Designing a nanobody against LolA

A phenylalanine on a strand of the target offers the only aromatic side chain in a site that otherwise mixes aliphatic, polar and acidic residues. The target is the outer membrane lipoprotein carrier protein LolA from Bacteroidaceae, and the binder is a nanobody.

Target sequence: MLKLKKIYLLVLAFCLSTGVFAQKDKQAREVLDKTAAAMKNAGGIRAVFGGTSNGTLLLKGEQFYLNSGGVQSWFDGKTQWSYLESSGEVNISSPTPEELQGINPYSLLSLYKNGYNYKYTGVKKHNGKQGYEVILTPEQEQNVTSITLFVSKTYEPLYIKILQSNKTVNEIIVSSYQTHQPLDDASFRFDKRKYPDAEVIDLRN

Starting nanobody: QVQLVESGGGLVQAGGSLRLSCAASGSIVSKYMIGWYRQAPGKQRELVAAINSKDRINYADSVKGRFTLSRDNAKNTVYLQMNSLKPEDTAVYYCNVVSRLPYWGQGTQVTVSS

All structures and effects on binding described here are computed, not measured. Residues are numbered sequentially along each chain, not by an antibody scheme. Each design is made from, and compared with, the template, meaning the best design so far.

1. Q: What happens on changing Lys31 to Asn in CDR1 and Arg56 to Asp in CDR2? A: The calculation strongly disfavors the pair. In the template, Lys31 forms a salt bridge with target Glu99, and Arg56 with target Glu89 and Glu199. The variant cannot be placed reliably, plausibly because it gives up positive charges facing acidic patches.

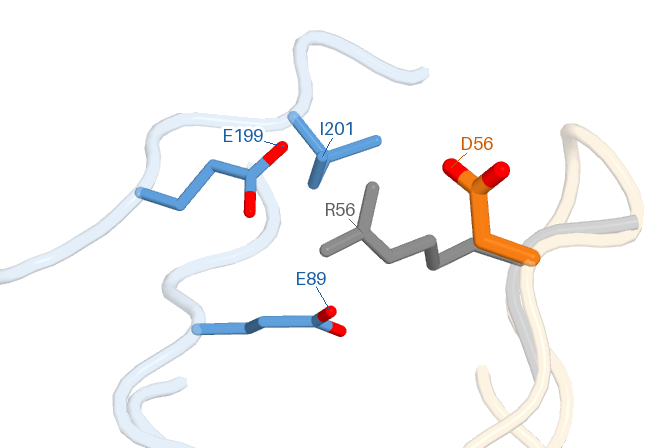
Arg56 to Asp, laid onto the template's pose near target Glu89 and Glu199, with the old side chain gray, the new one orange and target residues blue. The close-ups each come from a single predicted structure, whose polar contacts are dashed; the text goes by what most predictions agree on, which may be fewer bonds.

2. Q: What about Asn52 to Val and Asn58 to Thr in CDR2, with Val98 to Phe in CDR3? A: This design is disfavored. The asparagines' hydrogen bonds to target Asn91 and Glu89 disappear, and the binder shifts. Phe98 reaches target Leu84 as well as Val71, but the added packing apparently does not compensate.

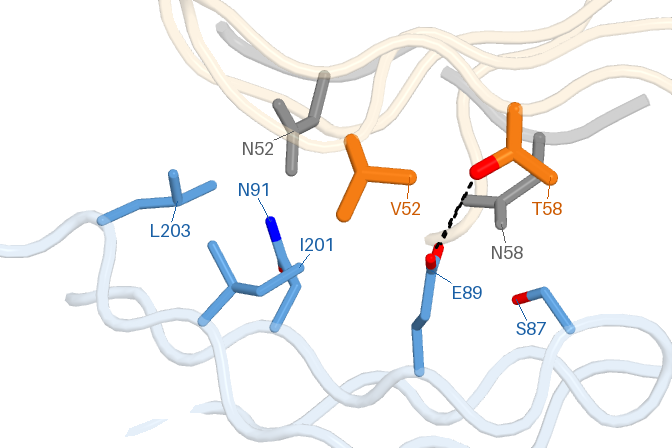
Asn52 to Val and Asn58 to Thr, with target Ser87, Glu89 and Asn91.

3. Q: How does Lys54 to Arg in CDR2 fare? A: The calculation disfavors it. Lysine lies against target Leu203 and hydrogen-bonds to the backbone of Asp202, whereas arginine finds no lasting partner and the pose moves. Equal charge does not make side chains interchangeable.

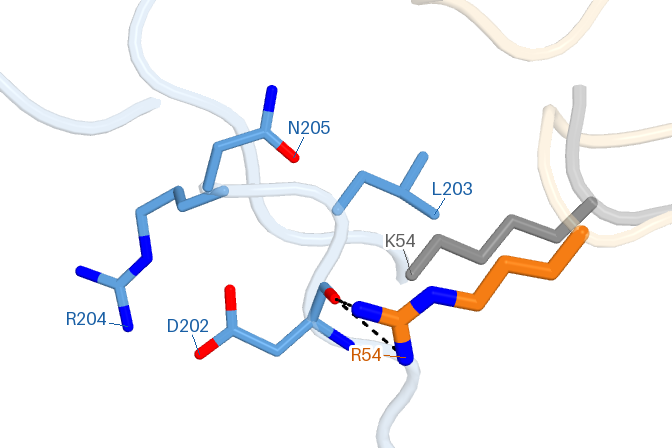
Lys54 to Arg, beside target Asp202 and Leu203.

4. Q: Suppose we change Asn52 to Phe, Asn58 to Leu and, in CDR3, Arg100 to Leu? A: The combination is heavily disfavored. The original residues meet target Asn91, Glu89 and Gly102, respectively. Removing polar partners from a polar surface may be the cost, but no dependable pose emerges to show it.

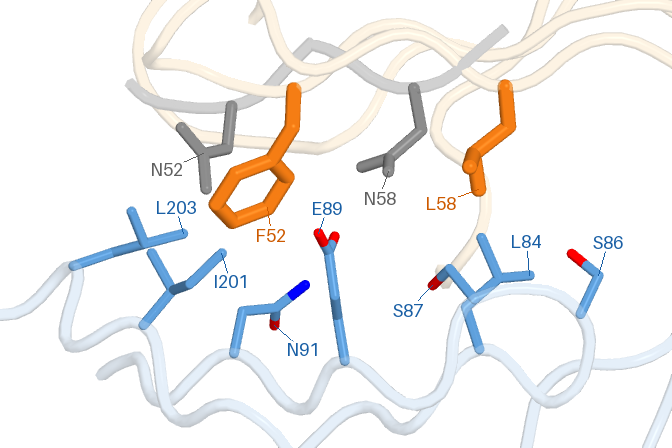
Asn52 to Phe and Asn58 to Leu, near target Ser87, Glu89 and Asn91.

5. Q: What follows from Arg56 to Gly with Asn58 to Ile? A: It is disfavored by a wide margin. Ile58 rests against target Leu84, Ser87 and Glu89, but its side chain cannot hydrogen-bond, and glycine forfeits the salt bridges of Arg56. Leaving target Glu89 without these partners is a likely penalty.

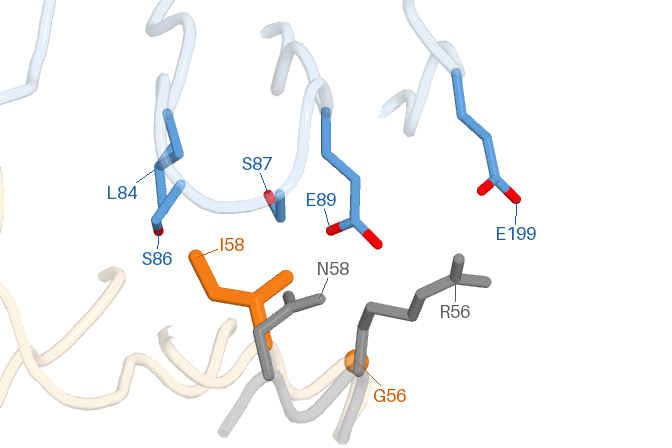
Asn58 to Ile and Arg56 to Gly, with target Leu84, Glu89 and Glu199.

6. Q: And Arg56 to Glu, together with Tyr103 to Met in CDR3? A: The calculation strongly disfavors this design. Glu56 makes no stable contact, perhaps repelled by the target glutamates that arginine paired with. Met103 keeps target Ile162 but loses Gly102, and its share of the outcome is unknown.

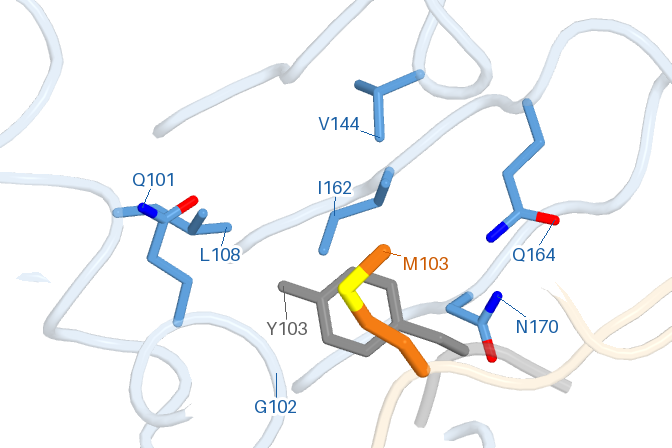
Tyr103 to Met, near target Gly102 and Ile162.

7. Q: What does Asn58 to Glu do alone? A: It is sharply disfavored. The side chain trades a hydrogen bond with target Glu89 for one with Ser86, the binder moves, and its framework Leu47 leaves target Leu84. Repulsion between neighboring carboxylates is a reasonable explanation.

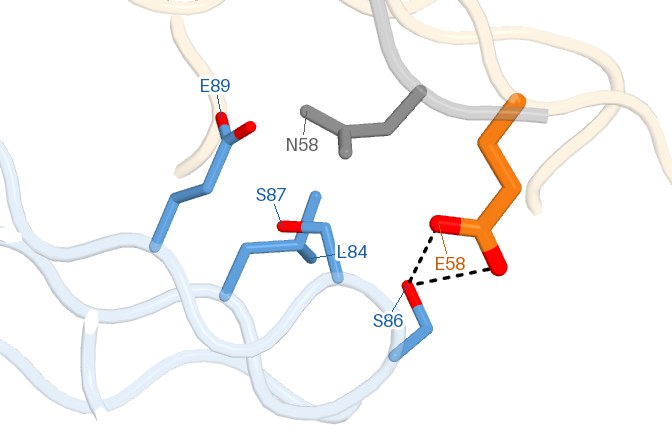
Asn58 to Glu, beside target Ser86, Ser87 and Glu89.

8. Q: Within CDR3, what comes of Ser99 to Phe and Arg100 to Ser? A: The calculation has no clear preference, so the template stays. Ser99 only grazes the target, while Phe99 lies against its Gln80, Ser82 and Ile103. Ser100 replaces packing against target Gly102 with a hydrogen bond to its backbone. Added contact need not improve predicted binding.

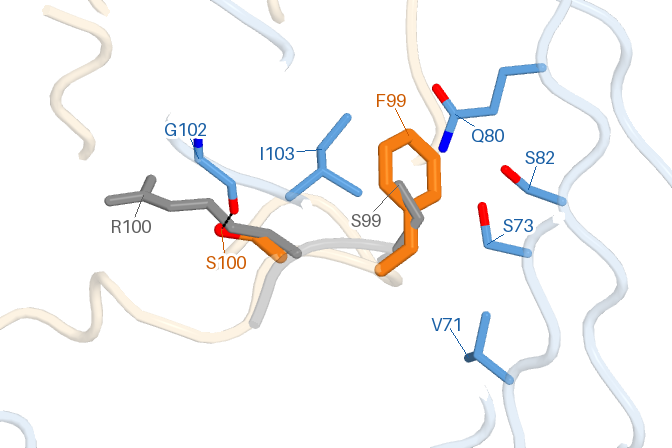
Ser99 to Phe and Arg100 to Ser, with target Gln80, Ser82, Gly102 and Ile103.

9. Q: How about Asn52 to Ile with Leu101 to Thr in CDR3? A: This pair is disfavored. Ile52 touches target Ser87 and Glu89 but loses the hydrogen bond to Asn91. Leu101 sits against target Phe49 and Leu66, whereas threonine meets Ser68 instead, and is probably too small and polar for that hydrophobic patch.

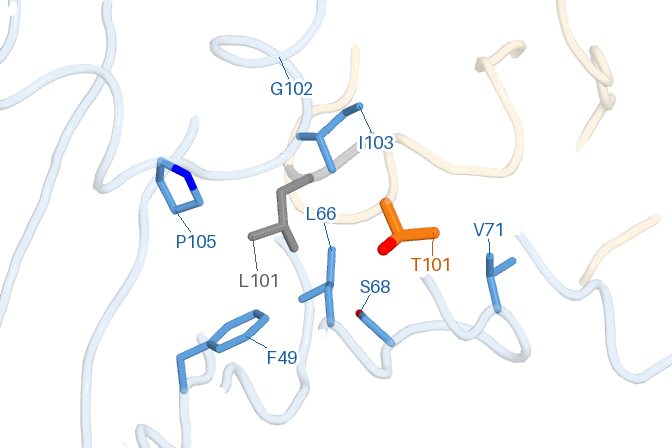
Leu101 to Thr, near target Phe49, Leu66 and Ser68.

10. Q: What if we combine Lys31 to Val and Ser99 to Lys? A: The calculation disfavors this heavily, and yields no trustworthy pose. Valine cannot keep the salt bridge to target Glu99, and Lys99 might push a charge toward the target's nonpolar Val71 and Ile103. Either could contribute.

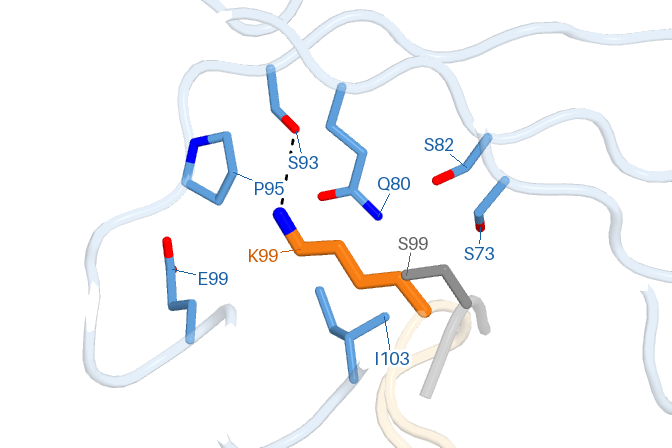
Ser99 to Lys, with target Ser73, Gln80, Ser82 and Ile103.

11. Q: What results from one replacement per CDR: Tyr32 to Phe, Ala50 to Gly and Arg100 to Val? A: The design is neither favored nor disfavored, and is not kept. Phe32 loses the hydrogen bond to target Glu99 but adds packing against Ser93 and Pro95. Gly50 gives up a faint contact with target Leu84, and Val100 adds target Ile103. Gains and losses may cancel.

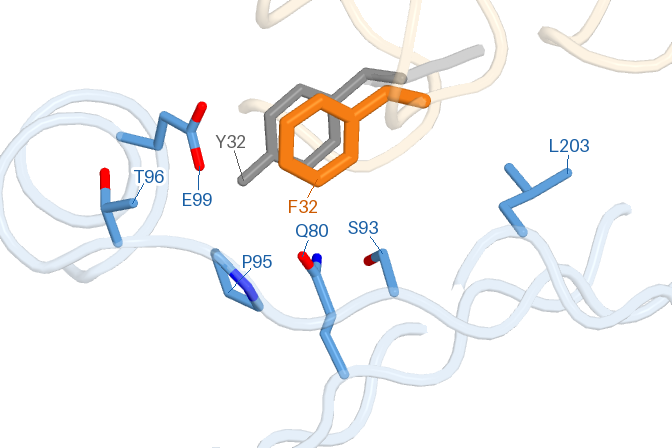
Tyr32 to Phe, beside target Ser93, Pro95 and Glu99.

12. Q: Where does Tyr103 to Ile lead? A: It comes out about level, leaving the template unchanged. Isoleucine keeps target Ile162 and exchanges Gly102 for Leu108 and Ile172, while binder Pro102 loses its own contact with Ile172. The aromatic ring thus seems dispensable here.

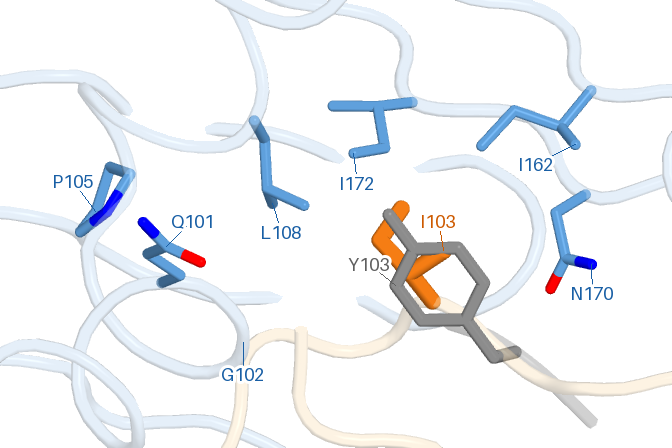
Tyr103 to Ile, among target Leu108, Ile162 and Ile172.

13. Q: What is the effect of Pro102 to Phe in CDR3? A: It is strongly favored by the calculation and enters the template. Proline touches target Ile172, while phenylalanine also reaches Gly102, Pro105, Ile162 and Asn170. The large ring probably fills a mostly hydrophobic space. Unlike proline, it also has a backbone NH, and a main-chain hydrogen bond to target Gly102 appears.

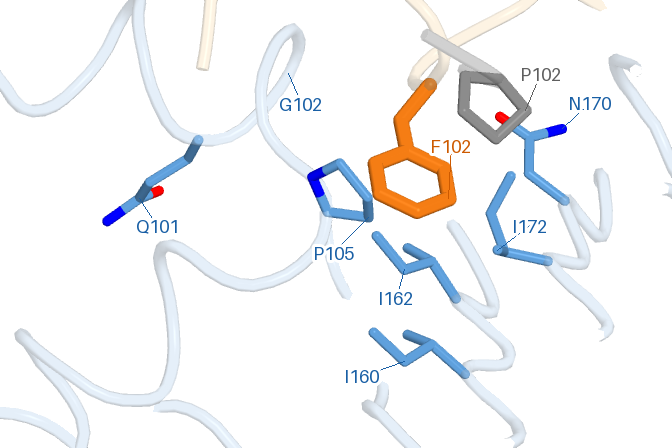
Pro102 to Phe, among target Gly102, Pro105, Ile162 and Ile172.

14. Q: How do Lys54 to Gly and Leu101 to Ile fare together? A: The calculation favors them, and both are carried forward. Ile101 keeps target Phe49 and the backbone bond to Gly102, leaves Leu66, and gains Ser53 and Ile172. Gly54 surrenders lysine's hydrogen bonds to the target's C-terminal backbone. Isoleucine's branching may fit better, though neither replacement is tested alone.

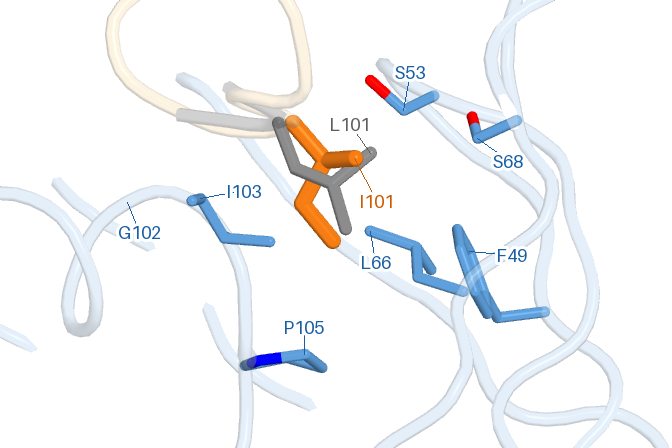
Leu101 to Ile, with target Phe49, Ser53, Leu66 and Gly102.

15. Q: What about Asn58 to Tyr, Val98 to Trp and Phe102 to Met? A: The set is strongly disfavored, with no reliable placement on the target. In the template, Asn58 hydrogen-bonds to target Ser87 and Glu89, Val98 touches target Val71, and Phe102 lies among target isoleucines. The new rings may crowd the interface, while methionine may fill less space.

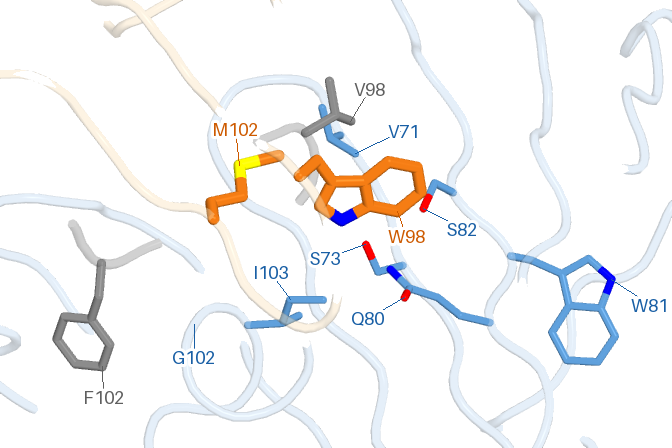
Phe102 to Met and Val98 to Trp, laid onto the template's pose near target Val71, Ser73 and Gly102.

16. Q: Suppose we make Arg56 to His, Asn58 to Ser and Arg100 to Gly? A: This design is favored and becomes the template. His56 gives up the salt bridges but stays against target Ile201, and both it and Ser58 hydrogen-bond to target Glu89. Gly100 only brushes target Gly102, where arginine packed. Binder framework residues Tyr37 and Leu47 gain contacts, suggesting that the smaller side chains together allow a closer approach.

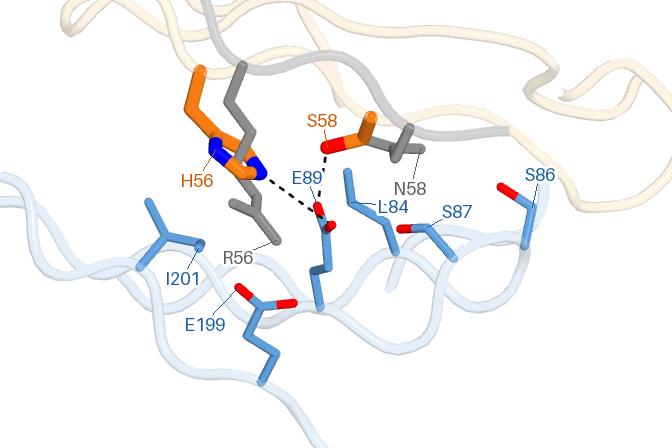
Arg56 to His and Asn58 to Ser, near target Glu89, Glu199 and Ile201.

17. Q: What comes of Ser53 to Phe in CDR2, with His56 to Ile and Ile101 to Val? A: The calculation disfavors them by a large margin. Phe53 makes fuller contact with target Leu203, and Val101 keeps target Phe49 while adding neighbors. However, Ile56 loses the hydrogen bond to target Glu89, and the new framework contacts vanish. These losses may outweigh the packing.

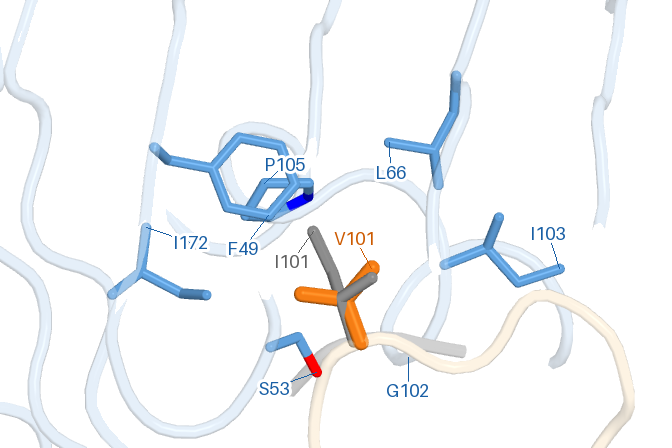
Ile101 to Val, among target Phe49, Ser53, Leu66 and Ile172.

18. Q: What does Ile101 to Ala do? A: It is disfavored by the calculation. Alanine loses target Phe49 and the backbone bond to Gly102, and scarcely reaches target Ser53. Binder Phe102 picks up Phe49 but leaves target Leu108 and Ile162. A methyl group appears too small here.

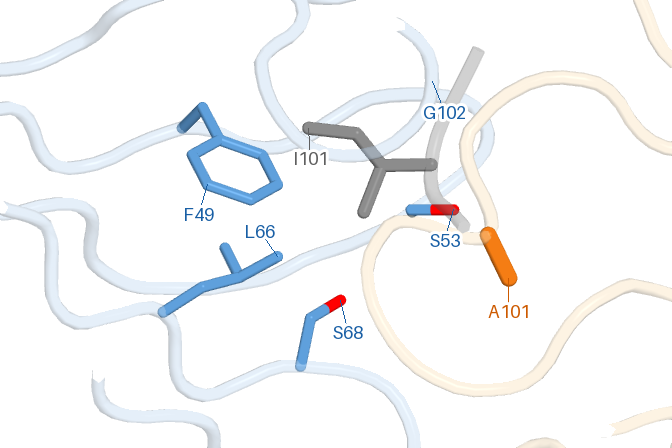
Ile101 to Ala, with target Phe49, Ser53 and Gly102.

The best design overall is design 16, strongly favored over the start and with a confidently predicted interface. It carries Lys54 to Gly, Arg56 to His, Asn58 to Ser, Arg100 to Gly, Leu101 to Ile and Pro102 to Phe.

Final nanobody: QVQLVESGGGLVQAGGSLRLSCAASGSIVSKYMIGWYRQAPGKQRELVAAINSGDHISYADSVKGRFTLSRDNAKNTVYLQMNSLKPEDTAVYYCNVVSGIFYWGQGTQVTVSS

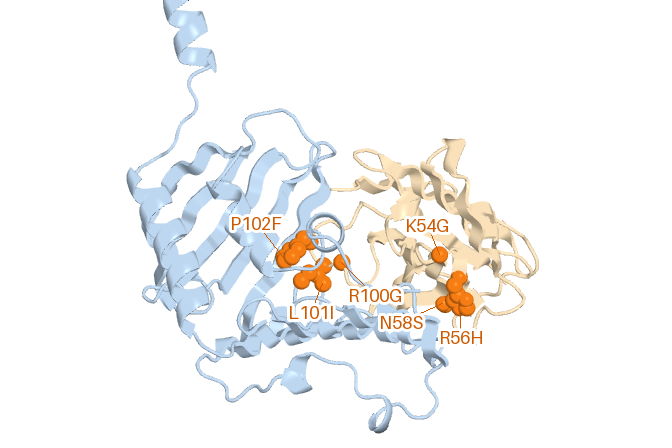
The final complex, with the target pale blue, the binder pale orange and side chains that differ from the start as orange spheres.

What, then, does this target want? The predictions favor substantial hydrophobic side chains in CDR3: Ile101 against target Phe49, and Phe102, the only gain traced to a single replacement, among target Pro105, Leu108, Ile162 and Ile172. Binder position 103 accepts tyrosine or isoleucine, and position 100 need not be arginine. Framework Trp104, never varied, adds hydrogen bonds to target Ser53, Gln164 and Asn170.

In CDR2, the predictions favor polar partners: Asn52 for target Asn91, and hydrogen-bond donors such as His56 and Ser58 for target Glu89. They disfavor designs with acidic residues at binder positions 56 or 58, hydrophobic ones at 52, 56 or 58, arginine at 54, or a smaller side chain at 101. Of these, only Glu58, Arg54 and Ala101 are tested alone, so the other warnings are less certain.